# Mutations in a minibinder for a bacterial SnoaL-like protein

The target is a bacterial SnoaL-like domain-containing protein.

Target sequence: MPAEKLLQDFCRAVEQRDGKSFAALFTEDGVYHDVFYGAFAGREKIAQMIDDWFYRTATDFRWVMHDPVSDGKTLYARYTFSYTSTLPEAKGARAIFEGVSIMALSDGLIAEYHEVANTAPAFVDLNFAPERIAKIVAKQGAALKARPEMRRHLGR

Starting binder sequence: SMTIFDIEKLGSKFFKELEKANLTSIKVLKEKQEDFKKKALKEYKKKNPNATAQDIKDAKQILDFRLESINDVMVKKIKAQ

This is the structural model for those sequences.
């Protein structure tokens, strides 16, 4: 599948709450690593992530991919992302942030999805308590430091 | 069966009850949140007898997210009094 069409279908499926179409973009045992919720393995869980996890506290998702680069095995794309929160503290505010989608491809399907995203500005706009934001950021830092690739940074 | 939408609906109902109660004590708020979490998990397990360990972990995570949201609002309200 051409990278442009894959990314268009990816974004449309999220915006339409179409977990089945979204999961079909992945290999049968593909894994989506979400910046907020962690890993969703297999098409059933990936569909549930869209239909249930994303939409339980948010509506009106907008996902735009920019400047995709692919060698057929890996696809990188910058993205901009927003949604309207239904959390009580958000008072109807939109979460707005940017990131980079990083996809490992197998036969034109996504085998692994990772992302790096600057999410803390959105938490401020959603009126999260400062202590809650610090806790979320600390957890993200701990998860990063746990990766084997971080050995050089940690003296290991 | 009971879905994560049903859990969110219970959370929303609980939040409305807290707003009406005009709580002034963070200790009482925490006690009510702990009671709610226990009852919600008990109902989830009862209505999902085939739930895996991961399903139960996911339900706990969703409840914790909602309770953190409720805590943000209610603690700020109590401290403003």
């Amino acid at each position: 599948m051409p990278a442009e069409k894959l990314l268009q279908d990816f974004c449309r499926a999220v915006e339409q709450r179409d977990g089945k179409s979204f999961a079909a973009l992945f290999t049968e045992d593909g894994v989506y690593h979400d910046v907020f919720y962690g890993a969703f393995a297999g098409r059933e869980k990936i569909a549930q992530m869209i239909d249930d996890w994303f939409y339980r506290t948010a509506t009106d998702f907008r996902w735009v991919m920019h400047d995709p680069v692919s060698d057929g095995k890996t696809l990188y794309a910058r993205y901009t992302f927003s949604y309207t929160s239904t959390l009580p503290e958000a008072k109807g505010a939109r979460a707005i942030f940017e990131g980079v989608s990083i996809m490992a491809l197998s036969d034109g399907l996504i085998a692994e999805y990772h992302e790096v995203a600057n999410t803390a500005p959105a938490f401020v706009d959603l009126n999260f308590a400062p202590e809650r934001i610090a806790k979320i950021v600390a957890k993200q830092g701990a998860a990063l430091k746990a990766r084997p690739e971080m050995r050089r940074h940690l003296g290991r | 069966s009971m879905t994560i939408f049903d859990i969110e609906k219970l959370g929303s109902k609980f939040f409305k009850e807290l707003e009406k109660a005009n709580l002034t004590s963070i200790k009482v708020l925490k006690e009510k949140q702990e009671d709610f979490k226990k009852k919600a998990l008990k109902e989830y397990k009862k209505k999902n007898p085939n739930a895996t360990a991961q399903d139960i972990k996911d339900a706990k995570q969703i409840l914790d997210f909602r309770l953190e949201s409720i805590n943000d609002v209610m603690v700020k309200k109590i401290k403003a009094q």

All structures and binding effects described here are computed predictions, not measurements.

## p.Phe15Leu

With p.Phe15Leu, predicted binding is much weaker than for the starting binder, which serves as the baseline. Phe15, in the binder's first helix, rests against target Pro88, whereas the leucine design cannot be placed reliably. Proline rings stack well on aromatic faces, which leucine lacks.

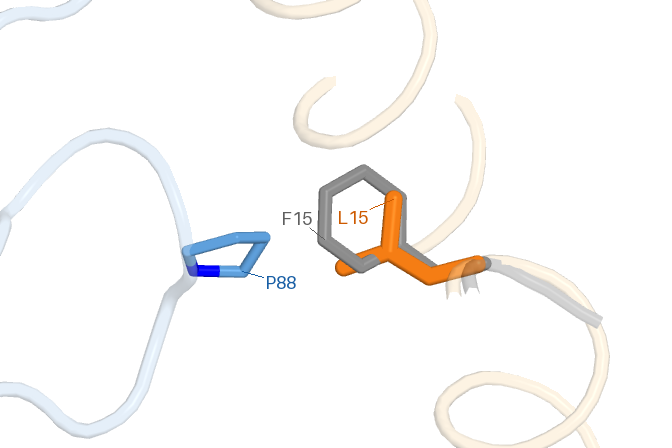
The p.Phe15Leu variant is laid onto the baseline pose near Pro88, with the old side chain gray, the new one orange and target residues blue. In every panel, a dashed line is a polar contact in that particular model; some don't hold up in repeat predictions, and the text doesn't count them.

## p.Asp72Asn

The mutation p.Asp72Asn brings a large predicted loss. In the binder's third helix, Asp72 forms a salt bridge with target Arg132 and hydrogen-bonds to the backbone of target Ala129, although it also lies near the like-charged Glu89. The asparagine design has no dependable binding mode, suggesting that the carboxylate contributes more than any repulsion costs.

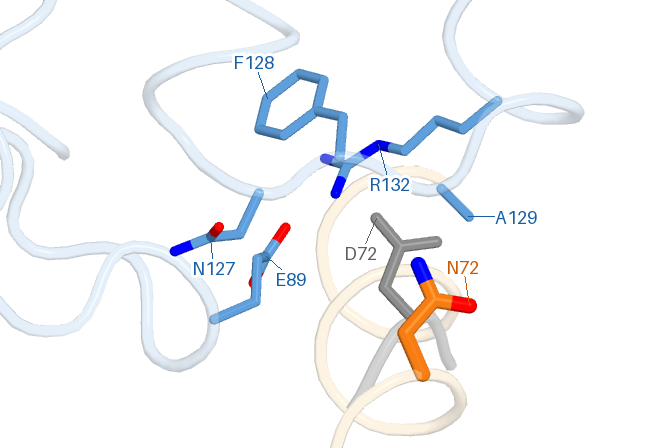
The p.Asp72Asn site is shown with target Glu89, Asn127, Phe128, Ala129 and Arg132.

## p.Phe5Glu

Predicted binding is far weaker with p.Phe5Glu. The binder's Phe5, early in the first helix, nestles among target Arg17, Asp52, Tyr55 and Arg56. Glutamate leaves the placement uncertain. Despite the two arginines, this site probably favors a broad nonpolar surface over a negative charge.

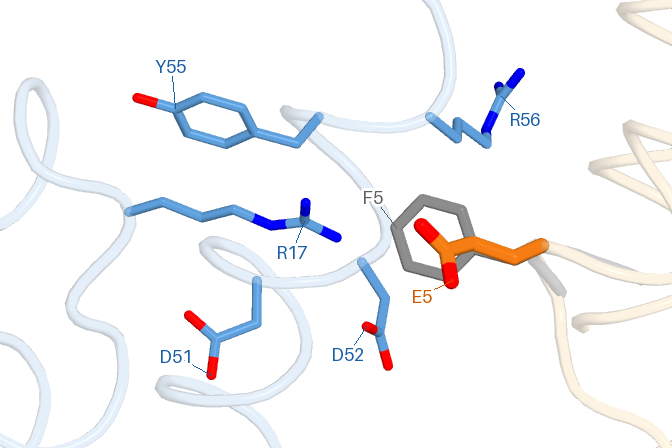
The p.Phe5Glu variant is overlaid on the baseline pose beside target Arg17, Asp51, Asp52, Tyr55 and Arg56.

## p.Asp72Glu

A predicted loss follows p.Asp72Glu, though a smaller one than with asparagine. The charge survives, yet the complex is not modelled reliably. An extra methylene may carry the carboxylate beyond the spot where it can engage both Arg132 and the Ala129 backbone of the target.

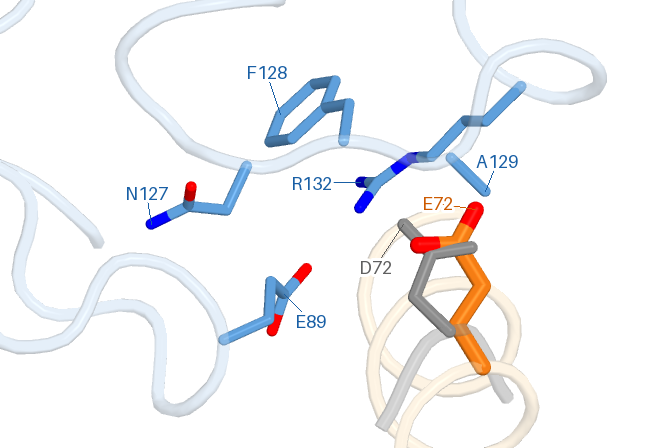
Target Glu89, Asn127, Phe128, Ala129 and Arg132 accompany p.Asp72Glu.

## p.Ile62Phe

The p.Ile62Phe design has much weaker predicted binding. Ile62, in the binder's third helix, fits against target Trp53 and Arg56, and no clear arrangement emerges once it is replaced. Phenylalanine is also hydrophobic, so the difficulty is probably one of shape.

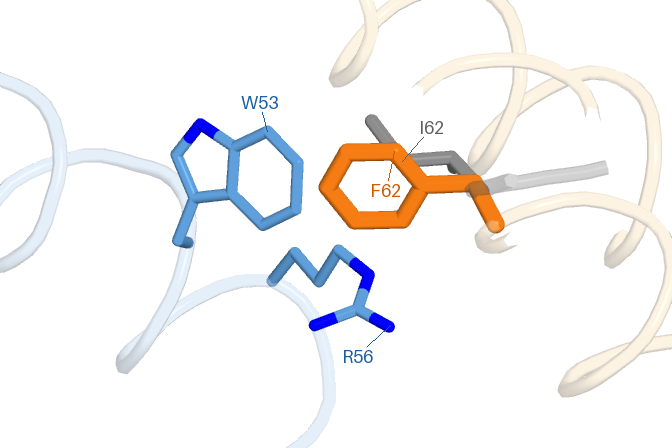
A close-up shows p.Ile62Phe with target Trp53 and Arg56.

## p.Phe5Gly

For p.Phe5Gly, the predicted loss is large. Glycine removes the ring that meets target Arg17, Asp52, Tyr55 and Arg56, and the binder's position becomes uncertain. No charge is introduced, so losing the ring may be enough, though glycine can also loosen a helix.

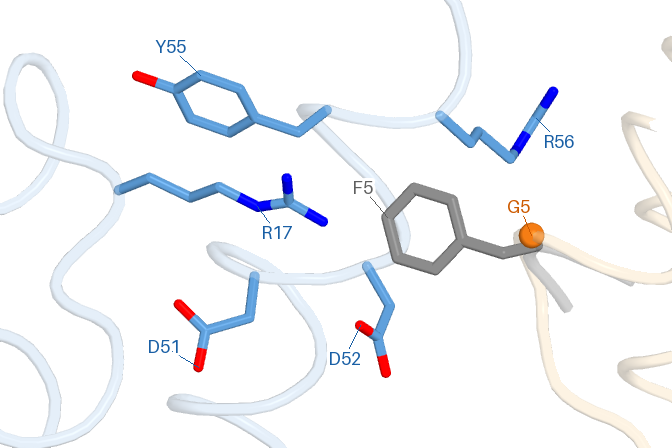
The p.Phe5Gly variant is placed on the baseline pose near target Arg17, Asp51, Asp52, Tyr55 and Arg56.

## p.Phe5Asp

Predicted binding also becomes much weaker with p.Phe5Asp, again without a trustworthy model of the complex. Aspartate is short and could bring a like charge near target Asp52. All three replacements lack the phenyl ring, which is the simplest explanation for their shared result.

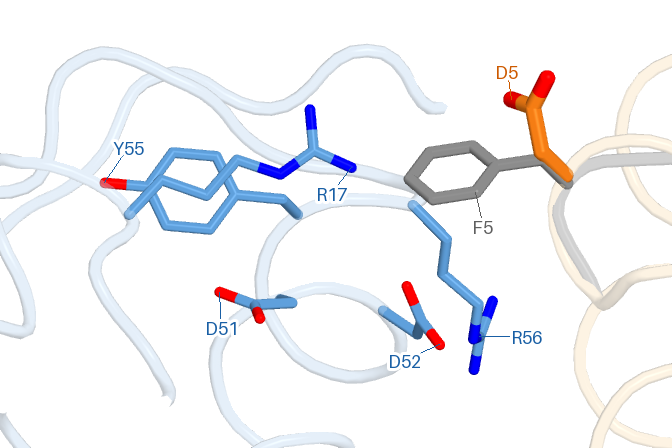
Laid onto the baseline pose, p.Phe5Asp appears with target Arg17, Asp51, Asp52, Tyr55 and Arg56.

## p.Phe15Met

The mutation p.Phe15Met gives a large predicted loss and no reliable placement. Methionine is long and nonpolar but, like leucine, offers no flat face to target Pro88. Hydrophobicity alone seems insufficient here.

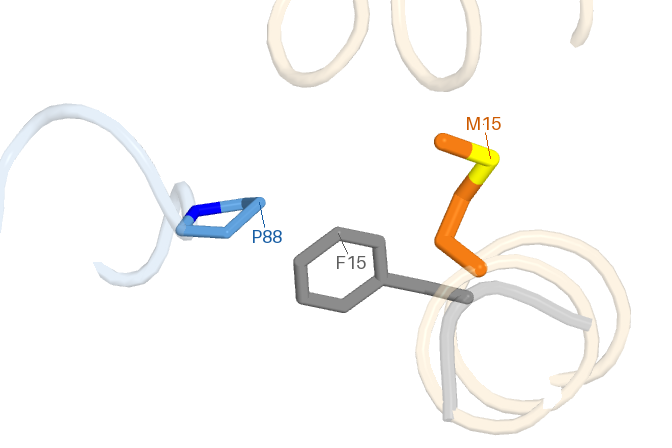
The p.Phe15Met variant is superimposed on the baseline pose beside target Pro88.

## p.Ile4Asn

With p.Ile4Asn, predicted binding is weaker. Ile4, near the start of the binder's first helix, lies against target Asp52 and Trp53, while asparagine only grazes these residues and Arg56. Binder Phe5 also loses its contact with Asp52.

Elsewhere, binder Ser12, Phe15 and Arg66 gain contacts with target Pro88, Glu89 and Leu87, respectively, and binder Asp72 is no longer close to Glu89. These shifts apparently cannot make up for the lost nonpolar packing.

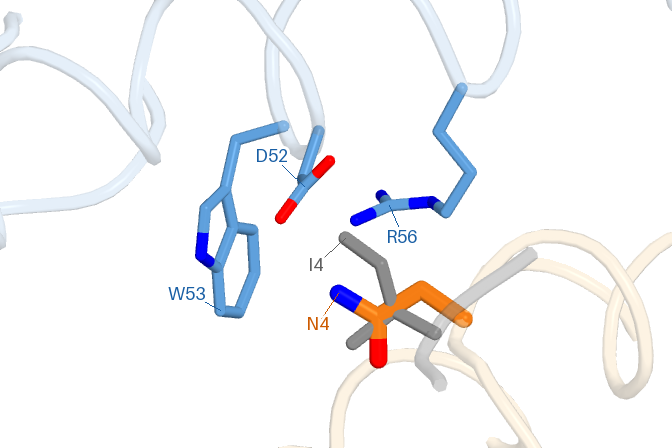
Target Asp52, Trp53 and Arg56 are drawn around p.Ile4Asn.

## p.Ile62Met

A large predicted loss accompanies p.Ile62Met, and the binding mode is unresolved. Neither flexible methionine nor aromatic phenylalanine substitutes for isoleucine, suggesting that its compact, branched shape suits the surface of target Trp53 and Arg56.

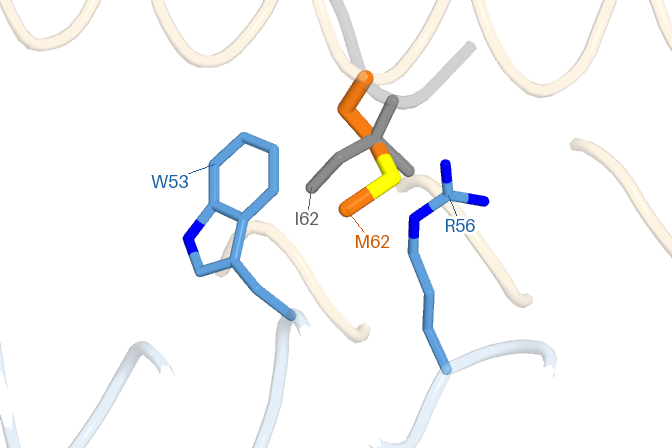
The p.Ile62Met site appears beside target Trp53 and Arg56.

## p.Val73Pro

Predicted binding is weaker for p.Val73Pro. Val73, in the binder's third helix, touches target Pro88 and Glu89, but the proline design cannot be positioned with confidence. Proline lacks a backbone amide hydrogen and may distort the helix right beside Asp72.

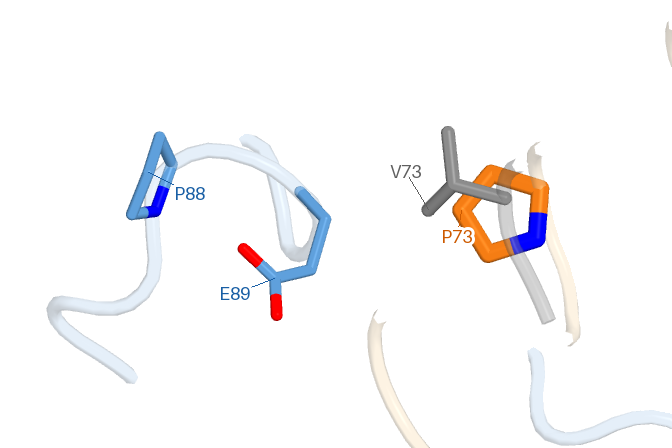
A close-up shows p.Val73Pro with target Pro88 and Glu89.

## p.Gln61Glu

The p.Gln61Glu design shows a predicted loss. Gln61, in the binder's third helix, leans on target Trp53, whereas glutamate makes no lasting contact with the target. The three contacts gained with p.Ile4Asn reappear, and binder Asp72 again parts from target Glu89. A neutral amide may suit the indole ring better than a carboxylate does.

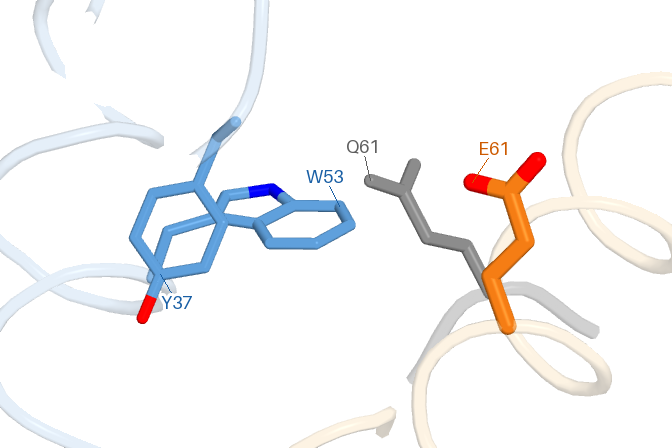
Target Tyr37 and Trp53 are shown with p.Gln61Glu.

## p.Glu68Ile

With p.Glu68Ile, predicted binding is far weaker. Glu68, in the binder's third helix, lies along target Arg132 and forms a salt bridge with Lys135. The isoleucine design finds no convincing placement, plausibly because a hydrocarbon cannot complement this positive patch.

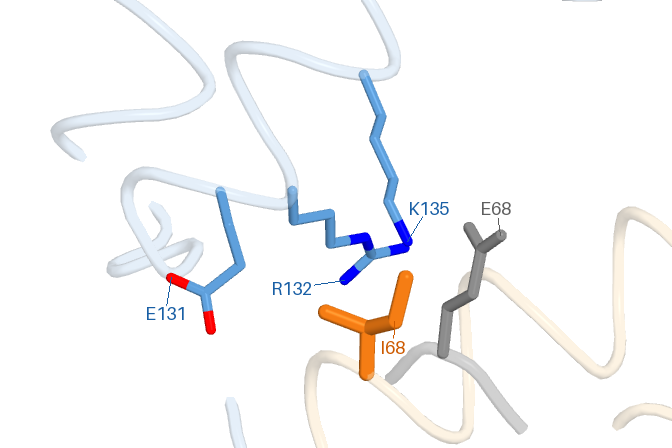
The p.Glu68Ile site is drawn with target Glu131, Arg132 and Lys135.

## p.Glu68Thr

The predicted loss from p.Glu68Thr is large too, and the complex is again uncertain. Threonine is polar, but it is too short and lacks the charge to replace the salt bridge with target Lys135. Both replacements are also β-branched, which may make the helix less stable.

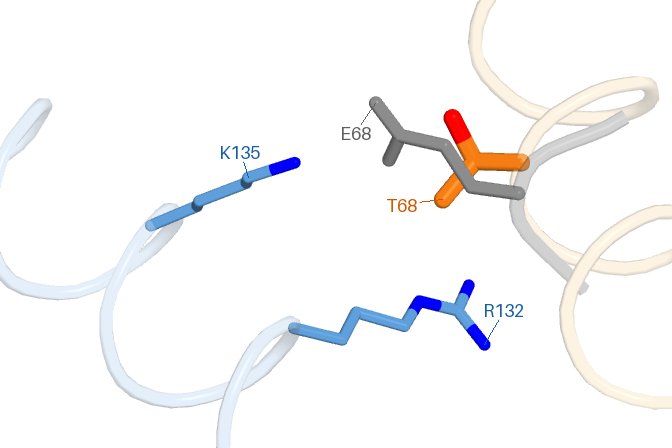
Target Arg132 and Lys135 appear beside p.Glu68Thr.

## p.Gln61Ala

Predicted binding is weaker with p.Gln61Ala. Alanine does not keep the contact with target Trp53. The binder also loses Phe5's contact with target Arg17 and Ser69's hydrogen bond to target Glu89, while the other shifts seen with p.Gln61Glu recur. Both replacements give up Trp53, so that contact may help seat this baseline.

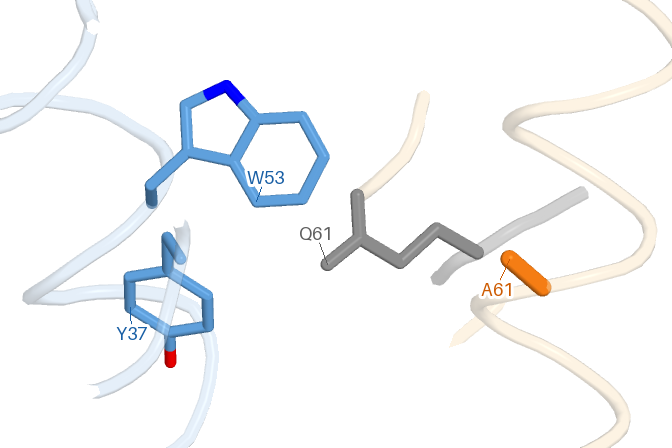
A close-up shows p.Gln61Ala with target Tyr37 and Trp53.

## p.Phe15Tyr

The mutation p.Phe15Tyr brings a predicted gain, and this design becomes the baseline. Tyrosine keeps the ring against target Pro88 and also touches Glu89. Binder Ser12 meets Pro88, binder Arg66 contacts target Leu87 and forms a salt bridge with Glu89, and binder Asp72 is no longer near Glu89.

Most of these shifts also occur in designs with predicted losses, so they do not explain the gain by themselves. The distinguishing features are the Arg66 salt bridge and the added hydroxyl, which may suit the polar edge of this target loop.

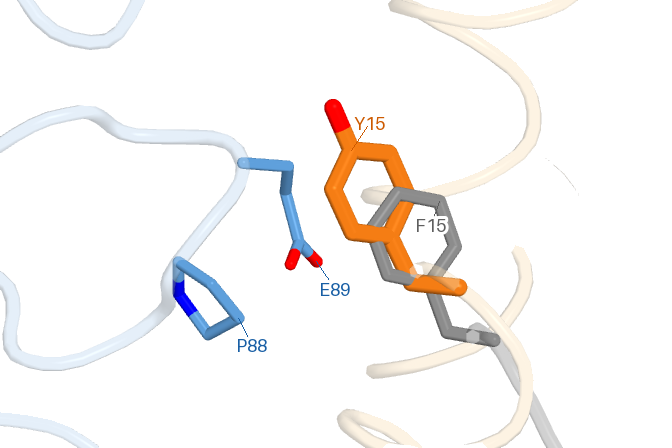
The p.Phe15Tyr site is shown with target Pro88 and Glu89.

## p.Lys76Arg

Against the new baseline, p.Lys76Arg makes predicted binding much weaker. Lys76, in the binder's third helix, has no persistent contact with the target. Arginine reaches target Asn127 and hydrogen-bonds to its backbone, but a salt bridge between binder Glu68 and target Arg132 disappears. The new bond may come at the expense of a more valuable charge pair.

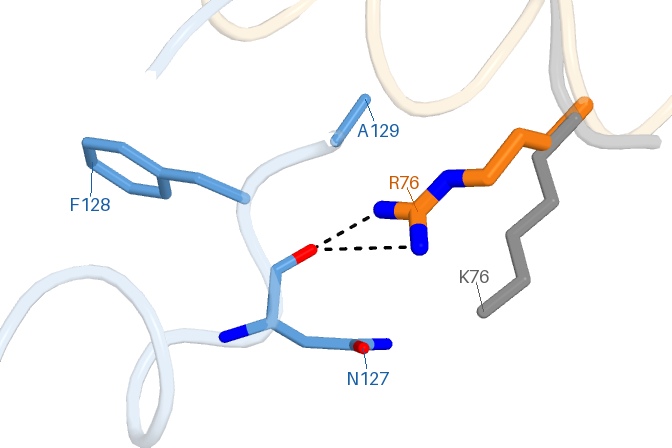
Target Asn127, Phe128 and Ala129 are drawn with p.Lys76Arg.

## p.Phe65Trp

Predicted binding is stronger with p.Phe65Trp, which joins p.Phe15Tyr in the baseline. Phe65, in the binder's third helix, contacts target Tyr37. Tryptophan keeps that contact and adds target Trp53, so its larger ring system probably helps by spanning both aromatic residues.

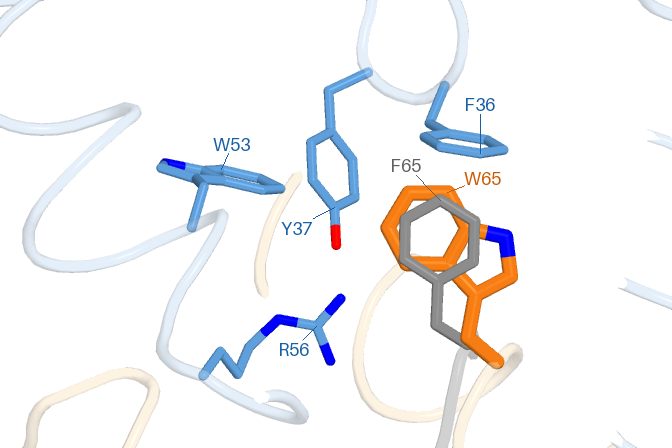
A close-up shows p.Phe65Trp with target Phe36, Tyr37, Trp53 and Arg56.

## p.Phe14Leu

The p.Phe14Leu design has a large predicted loss and is not carried forward. Neither side chain at this position in the binder's first helix makes a sustained target contact, so the interface does not explain the result. Phe14 may support the binder's own fold.

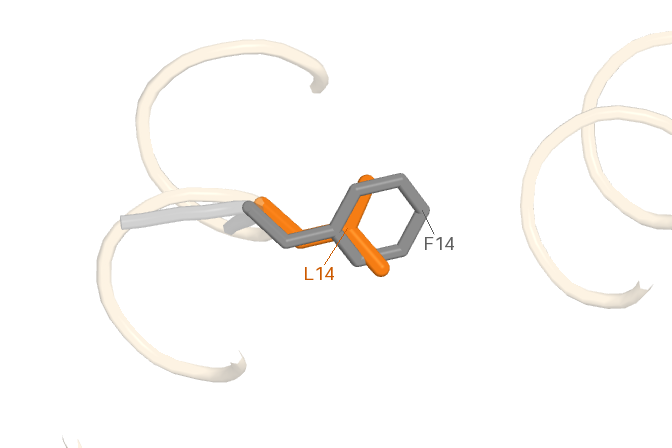
The p.Phe14Leu site is shown with no target residue close enough to draw.

## What the target favors

The best design carries p.Phe15Tyr+p.Phe65Trp. Its interface is modelled with confidence, and its predicted binding is much stronger than that of the starting binder.

Final binder sequence: SMTIFDIEKLGSKFYKELEKANLTSIKVLKEKQEDFKKKALKEYKKKNPNATAQDIKDAKQILDWRLESINDVMVKKIKAQ

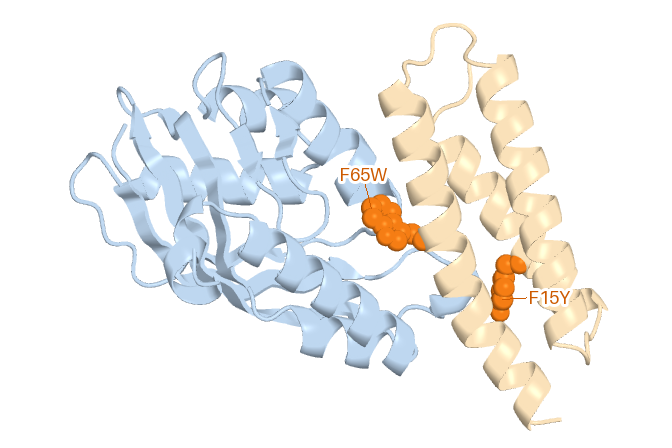
The final complex has the target in pale blue, the binder in pale orange and the mutated side chains as orange spheres.

The predictions favor aromatic rings at three binder positions: Phe5 among target Arg17, Asp52, Tyr55 and Arg56, Tyr15 against Pro88 and Glu89, and Trp65 across Tyr37 and Trp53. Branched hydrocarbons suit binder positions 4, 62 and 73, with the fit at Ile62 appearing especially particular.

They also favor acids facing the target's positive patch. Binder Glu68 pairs with Arg132 and Lys135, and the shorter Asp72 engages Arg132 and the Ala129 backbone. Two further salt bridges, untested by mutation, join binder Glu8 to target Arg56 and binder Arg66 to target Glu89.

The predictions argue against removing the rings at binder positions 5 and 15, neutralizing Glu68 or Asp72, lengthening Asp72, or placing proline at 73. They also favor keeping the binder's Phe14, Gln61 and Lys76, even though none makes a steady target contact in the final model.